Tuning a nanobody against a Schumannella hydrolase

The starting design is a 113-residue nanobody modelled against an SGNH/GDSL hydrolase family protein from Schumannella. All structures and binding effects described here come from computation, and none has been measured.

Target sequence: MSPRPVLFLGDSITDAGRRDDPEGLGSGWVRLVHDVLRERGDERPILNRGISGDRAVDLARRWQSDAIDLDPELLTVYVGVNDTWRRFDSGLETSAGEFESVYAGLLRDSLAHGHPALVLVEPFLVPVTPEQEGWMPDLDGKRAAVDRLAGEFDAVFVPLQTVLGLAARVHGPEAIAADGVHPTPLGAELIAEAWLAAVGVGPRAAD

Starting nanobody: DVQLQASGGGSVQAGGSLRLSCVASQNISDFNAMGWYRQVPGSQRERVALIHLDLKGYAGSVEGRFTISRDNAKNSIYLQMNNLKPEDSAVYYCRAQSLRNYWGQGTQVTVSS

Folding the sequences together gives this model.
């Protein structure tokens, strides 16, 4: 019997070049998680299905092929910053309520078809411009929605705004995400560490 | 099975303080995160505070007034609530997280103006 995969769905932060990577993992936080899991003897397939630019509705359009059909044992969902970003760069608003409703539908569908364990990653922003400070109220609603969904669906919640926000106070926001959104190598390490801690995997042995 | 018992709620005047406790039936070092949430009837449950590893995070509405802490020897987390406001009135729940979520029974906090 083949083990069911550990599956990562999300946007550019999860994509991180996975579509151009022969191993399909990319060069971001999913790769770092993969390396730690392998060090710890986890042999499950690890699948990255991030797509740059995706919003919750974009995940919904591909949920059958990229989530349900892959039959994951553990399903991670990391989406929301683009839902906010599109309001401010394109006038395409997604309310927190609309975001929550679409997201809940994804979770219900996955639970109905394979009952994976769920991990929901809080979308983060570490503002590097005054304009991005203005995004925060919109993103706050989506962050709260992810937290509520994690409770509602008995999912693991990964508190990235706390983790990355505290790190940004120490190192400066650009050290975490040069454009406030896309993590640096340090930001990716912190995301991977937060995910590993949330699912119960200890620190990397090489550190 | 994991059980969480929240206590310490009560009635207090605005500006007062309360300390909530949450005792777990197993070693809290086995959890990856723990936190406090609150809910007002007719509203959705919201996160107030959390501990993730050694990092502590707070909702903006309580930052500077509330402090979460952990005592592994007593299998407990606490929420020290200072300078309470009527808006803090709610049922407070503790949560522990591993690959599953565990919720305590609520404890009522009522702040009179």

Residues are numbered sequentially along each chain, without an antibody numbering scheme. The nanobody's CDR1 and CDR2 loops cover a largely nonpolar target patch that includes Pro159, Val163, Ala194, Ala197 and Ala198. CDR3 lies against target residues Asp154 to Phe157, while framework side chains reach the target's charged Glu122, Asp147, Arg148 and Arg169. Every mutation is in the nanobody, and each trial is compared with the parent sequence, the best design up to that point.

1. Leu53Met/Asn101Tyr is expected to be a much weaker binder. In the parent, Leu53 of CDR2 rests on target Ala197, and Asn101 of CDR3 hydrogen-bonds with target Asp154 and Ala155. The variant has no reliable pose, so its contacts cannot be read, and either mutation could be responsible.

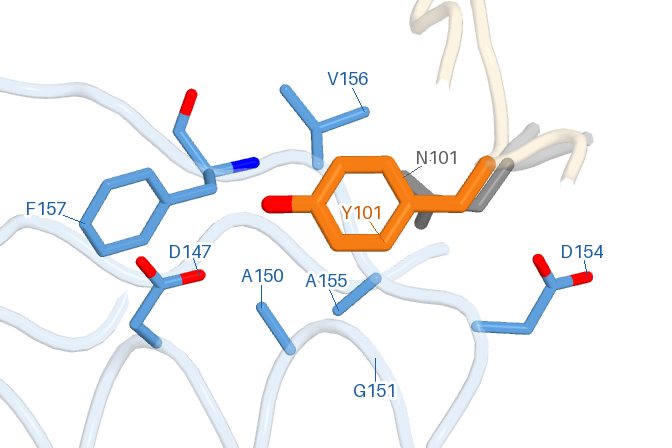
Asn101Tyr near target Asp154, Ala155 and Val156, with the old side chain gray, the new one orange and target residues blue. The close-ups each come from a single predicted structure, whose polar contacts are dashed; only those that persist from model to model count as bonds in the text.

2. Leu50Met gives what is expected to be a weaker binder. Both side chains lie against target Pro159, but the nanobody's His52 loses touch with target Ala197. Branched leucine may support this part of CDR2 better than the longer, more flexible methionine.

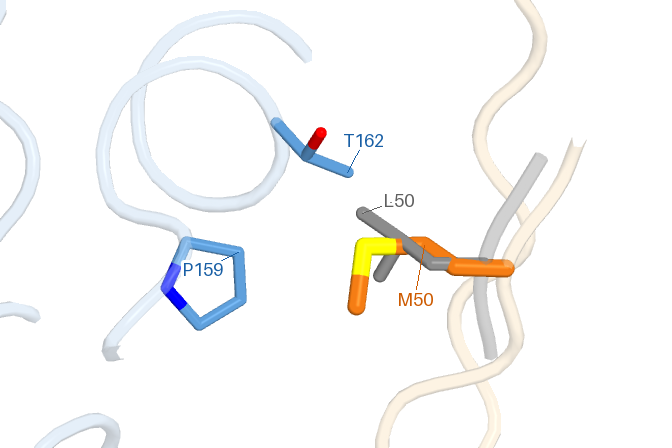
Leu50Met with target Pro159 and Thr162.

3. With Asn32Ser, the nanobody is expected to be a stronger binder. In CDR1, serine keeps asparagine's hydrogen bond to the backbone of target Ala198 and still sits against that residue, but gives up Ala197. These contacts do not explain the gain. Ser32 joins the parent sequence.

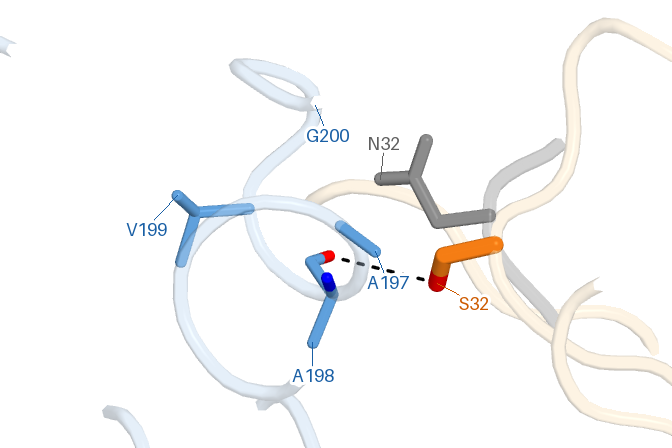
Asn32Ser beside target Ala197, Ala198, Val199 and Gly200.

4. Asn101Ser on its own is expected to make a far weaker binder. In the current parent, Asn101 hydrogen-bonds to target Asp154 through both backbone and side chain, and also to the backbone of Ala155. The variant finds no dependable pose, perhaps because serine is too short to replace the amide's bonds.

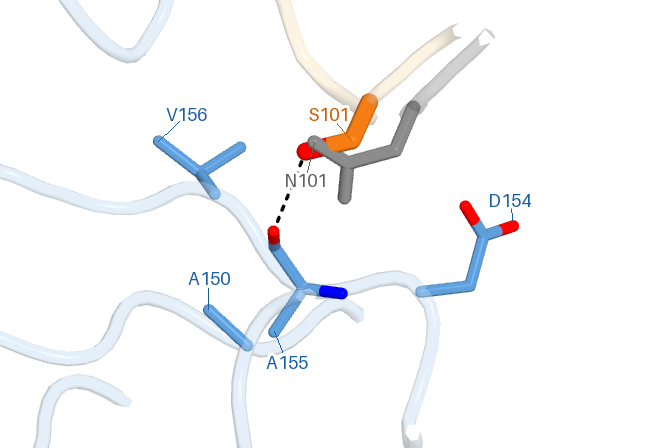
Asn101Ser among target Ala150, Asp154, Ala155 and Val156.

5. His52Phe is expected to be a much stronger binder. In the parent, this CDR2 histidine contacts target Pro159 and Ala194; phenylalanine keeps both and adds Val163 and Ala198. A nonpolar ring probably suits this hydrophobic surface better than a polar imidazole, which is costlier to strip of water. Elsewhere, nanobody Arg100 settles against target Asp154, while Asn101 loses its side-chain bond to Asp154 and Arg47 leaves target Phe157. Phe52 is carried forward.

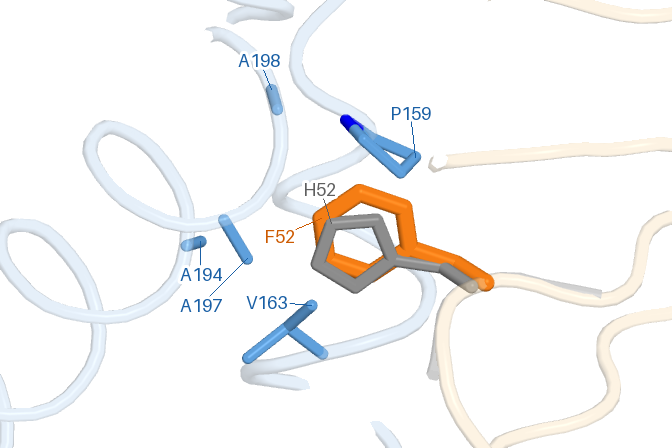
His52Phe with target Pro159, Val163, Ala194, Ala197 and Ala198.

6. A much weaker binder is expected from Phe52Tyr/Asn101Ser. Tyrosine retains the ring's contacts and adds hydrogen bonds to the backbone of target Ala194 and Ala198. Ser101 keeps the backbone bond to target Asp154 but loses asparagine's bonds to the backbone of Ala150 and Ala155. Since Asn101Ser already fared badly alone, it may account for the drop, leaving tyrosine's own effect unknown.

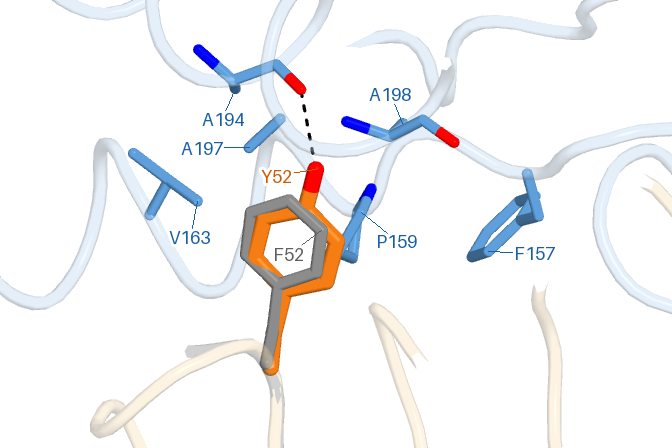
Phe52Tyr with target Pro159, Val163, Ala194 and Ala198.

7. Leu53Gly/Ser98Val is also expected to be a far weaker binder. Glycine removes the contact with target Ala197, and position 98 in CDR3 only grazes the target as either serine or valine. New contacts from nanobody Leu50 to target Thr162 and from Phe52 to Ala197 do not compensate. Losing the leucine and loosening CDR2 is a plausible cause, though neither mutation is tested separately.

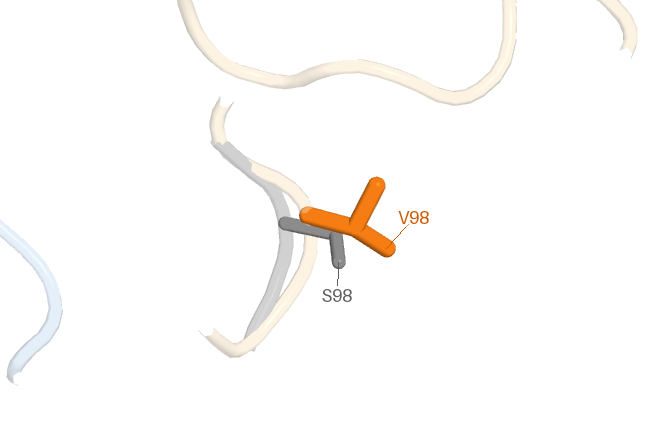
Ser98Val, with no target residue close enough to be drawn.

8. The pair Ala33Leu/Gly57Ser is expected to yield a stronger binder. Ala33 in CDR1 has no consistent target contact, whereas leucine reaches target Pro159. Gly57 in CDR2 only brushes target Thr162, whereas serine rests against it and forms a hydrogen bond. Nanobody Ser32 meanwhile loses its packing with target Ala198. Both new side chains match the chemistry of their partners, but their shares of the gain cannot be separated. Both enter the parent sequence.

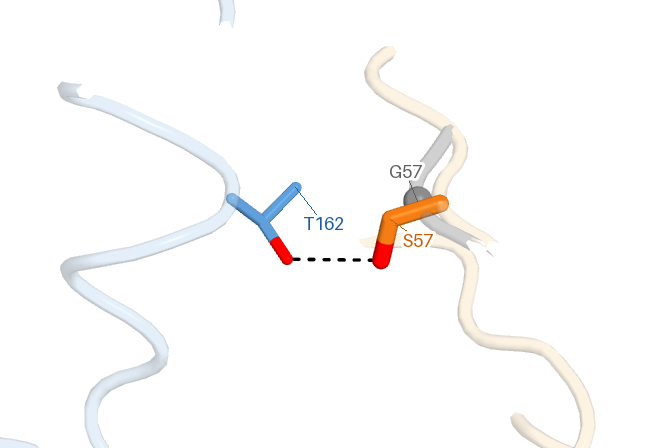
Gly57Ser next to target Thr162.

9. Leu50Val/Gln97Phe is expected to be a much weaker binder, with no trustworthy pose. In the parent, Leu50 contacts target Pro159, while Gln97 of CDR3 lies along the target strand at Val156 and Phe157 and hydrogen-bonds to the Phe157 backbone. Valine has less reach and a phenyl ring cannot replace an amide, so either could be at fault.

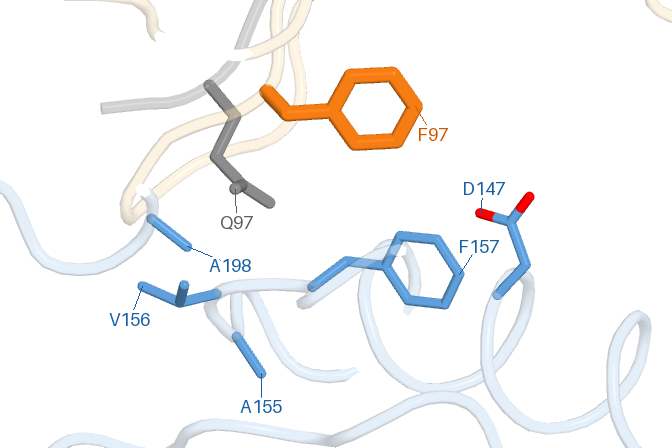
Gln97Phe near target Ala155, Val156 and Phe157.

10. Phe52Pro leaves the nanobody an expected far weaker binder. Proline touches target Pro159 and Thr162 but abandons Val163, Ala194 and Ala198. Nanobody Leu50 and Leu53 also lose their target contacts, although Ser32 regains Ala198. Proline probably leaves the patch unfilled and may distort CDR2.

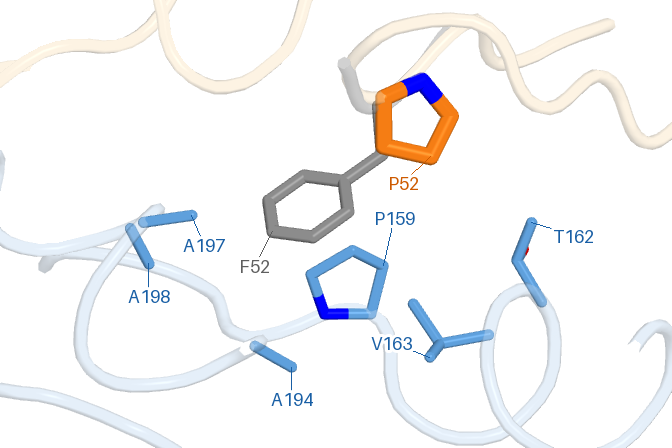
Phe52Pro with target Pro159, Thr162, Val163, Ala194 and Ala198.

11. Ser32Arg is expected to bind about as well as the parent. Serine by now only skims target Ala197 and Ala198, and arginine leans on Ala197 without forming a salt bridge. Tolerance of so large a residue suggests that small size alone does not explain serine's earlier gain. Ser32 stays.

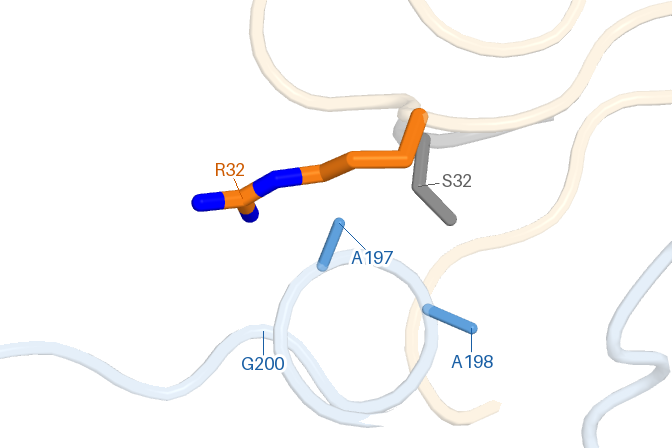
Ser32Arg beside target Ala197, Ala198 and Gly200.

12. Lys56Leu makes little difference to predicted binding. This CDR2 lysine is only marginally in contact with target Thr162 and Leu166, and leucine merely grazes Leu166. The position seems too peripheral for a hydrophobic side chain to pay off, and Lys56 is kept.

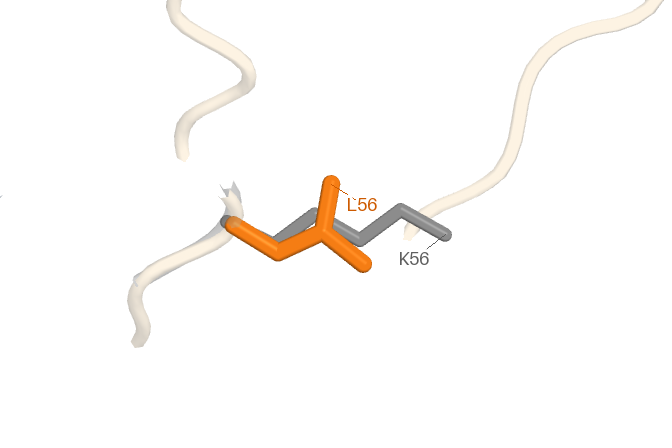
Lys56Leu, with no target residue near enough to appear.

13. For Phe52Ile/Arg95Tyr, the expectation is a much weaker binder. The pair removes both the ring covering the target's nonpolar patch and the CDR3 salt bridge to target Asp147. No convincing pose emerges, and the two losses cannot be weighed separately.

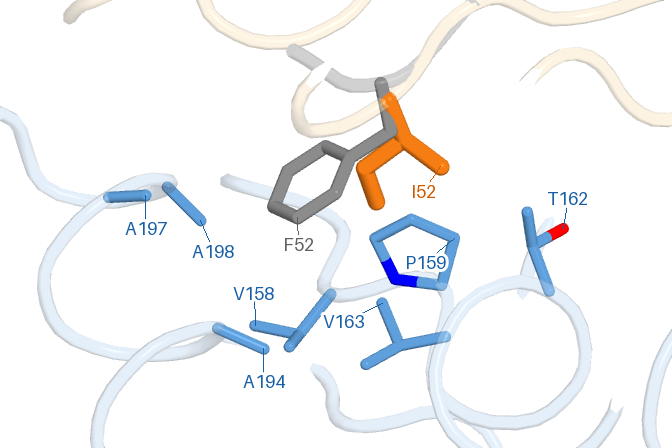
Phe52Ile laid onto the parent's pose, near target Pro159, Val163, Ala194 and Ala198.

14. Gln97Leu/Asn101Asp is expected to be a far weaker binder and likewise has no reliable pose. The parent's amides bond to the target backbone at Phe157 and Ala155. Leucine's side chain cannot hydrogen-bond, and aspartate lacks the amide donor and would bring negative charge near target Asp154. Either change could explain the result.

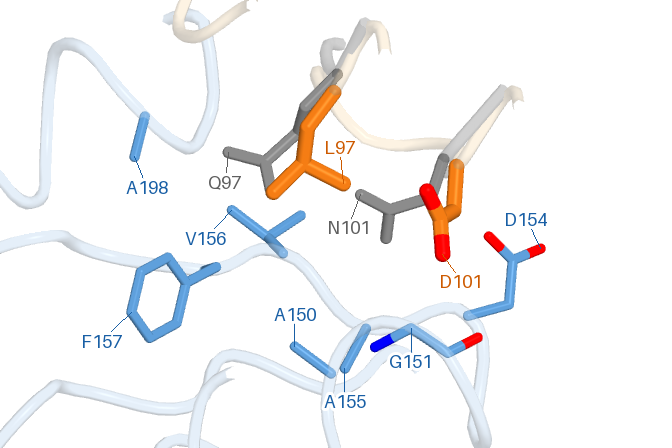
Gln97Leu/Asn101Asp laid onto the parent's pose, near target Asp154, Ala155, Val156 and Phe157.

15. Ser98Asn is expected to be neither a stronger nor a weaker binder. Both polar side chains make only glancing contact with target Val156 and Ala198, so there appears to be little to gain or lose. The parent keeps Ser98.

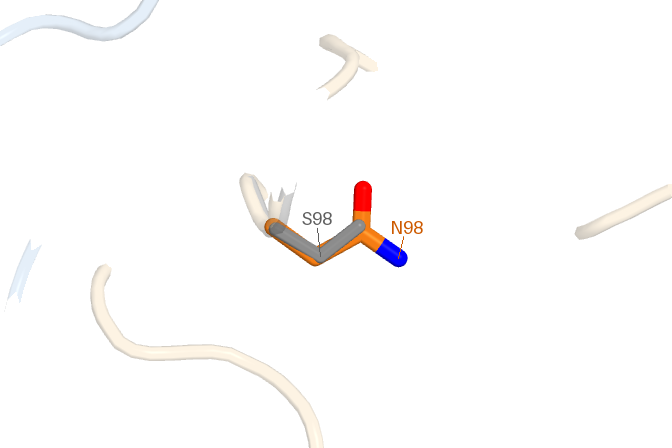
Ser98Asn, with no target residue within drawing range.

16. With Lys56Thr, predicted binding is essentially unchanged. Threonine, like lysine, stays at the fringe of target Thr162 and Leu166. As with leucine, removing the charge seems to matter little, and Lys56 remains.

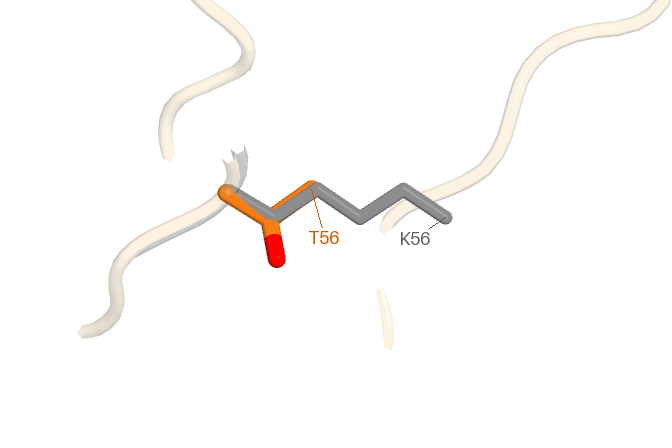
Lys56Thr, with no target residue close enough to show.

The best design carries Asn32Ser/Ala33Leu/His52Phe/Gly57Ser. It is expected to be a much stronger binder than the starting nanobody, and its interface is modelled with confidence.

Final nanobody: DVQLQASGGGSVQAGGSLRLSCVASQNISDFSLMGWYRQVPGSQRERVALIFLDLKSYAGSVEGRFTISRDNAKNSIYLQMNNLKPEDSAVYYCRAQSLRNYWGQGTQVTVSS

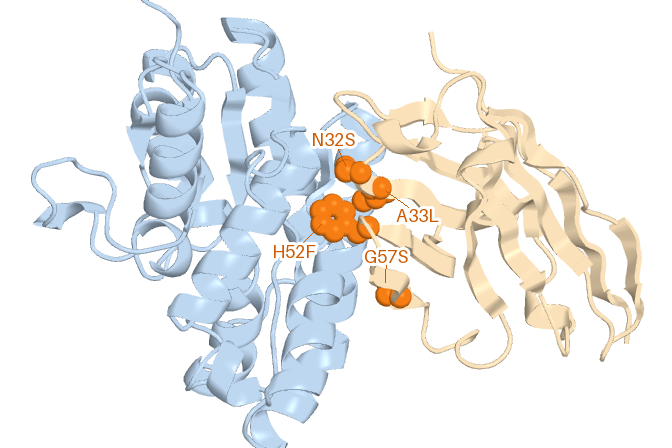
The final complex, with the target pale blue, the nanobody pale orange and side chains that differ from the start as orange spheres.

Against this target, the predictions favor a hydrophobic center with polar partners around it. Nanobody position 52 does best with phenylalanine, spanning target Pro159, Val163, Ala194 and Ala198. Leucines surround it: 33 and 50 on target Pro159, 53 on Ala197, and 55 on Val163 and Leu166. Ser57, gained together with Leu33, offers a hydroxyl to target Thr162.

Along the target's Asp154 to Phe157 stretch, the predictions favor keeping the nanobody's amides, Asn101 and, less certainly, Gln97, which is only changed in pairs. Nanobody Arg47, Arg95 and Arg100 pair with target Glu122, Asp147 and Asp154, although none is tested alone. The modelled results argue against proline at 52, methionine at 50 and serine at 101, and caution against removing Leu53. Position 32 accepts serine or arginine, while the single substitutions tried at peripheral positions 56 and 98 offer no predicted gain.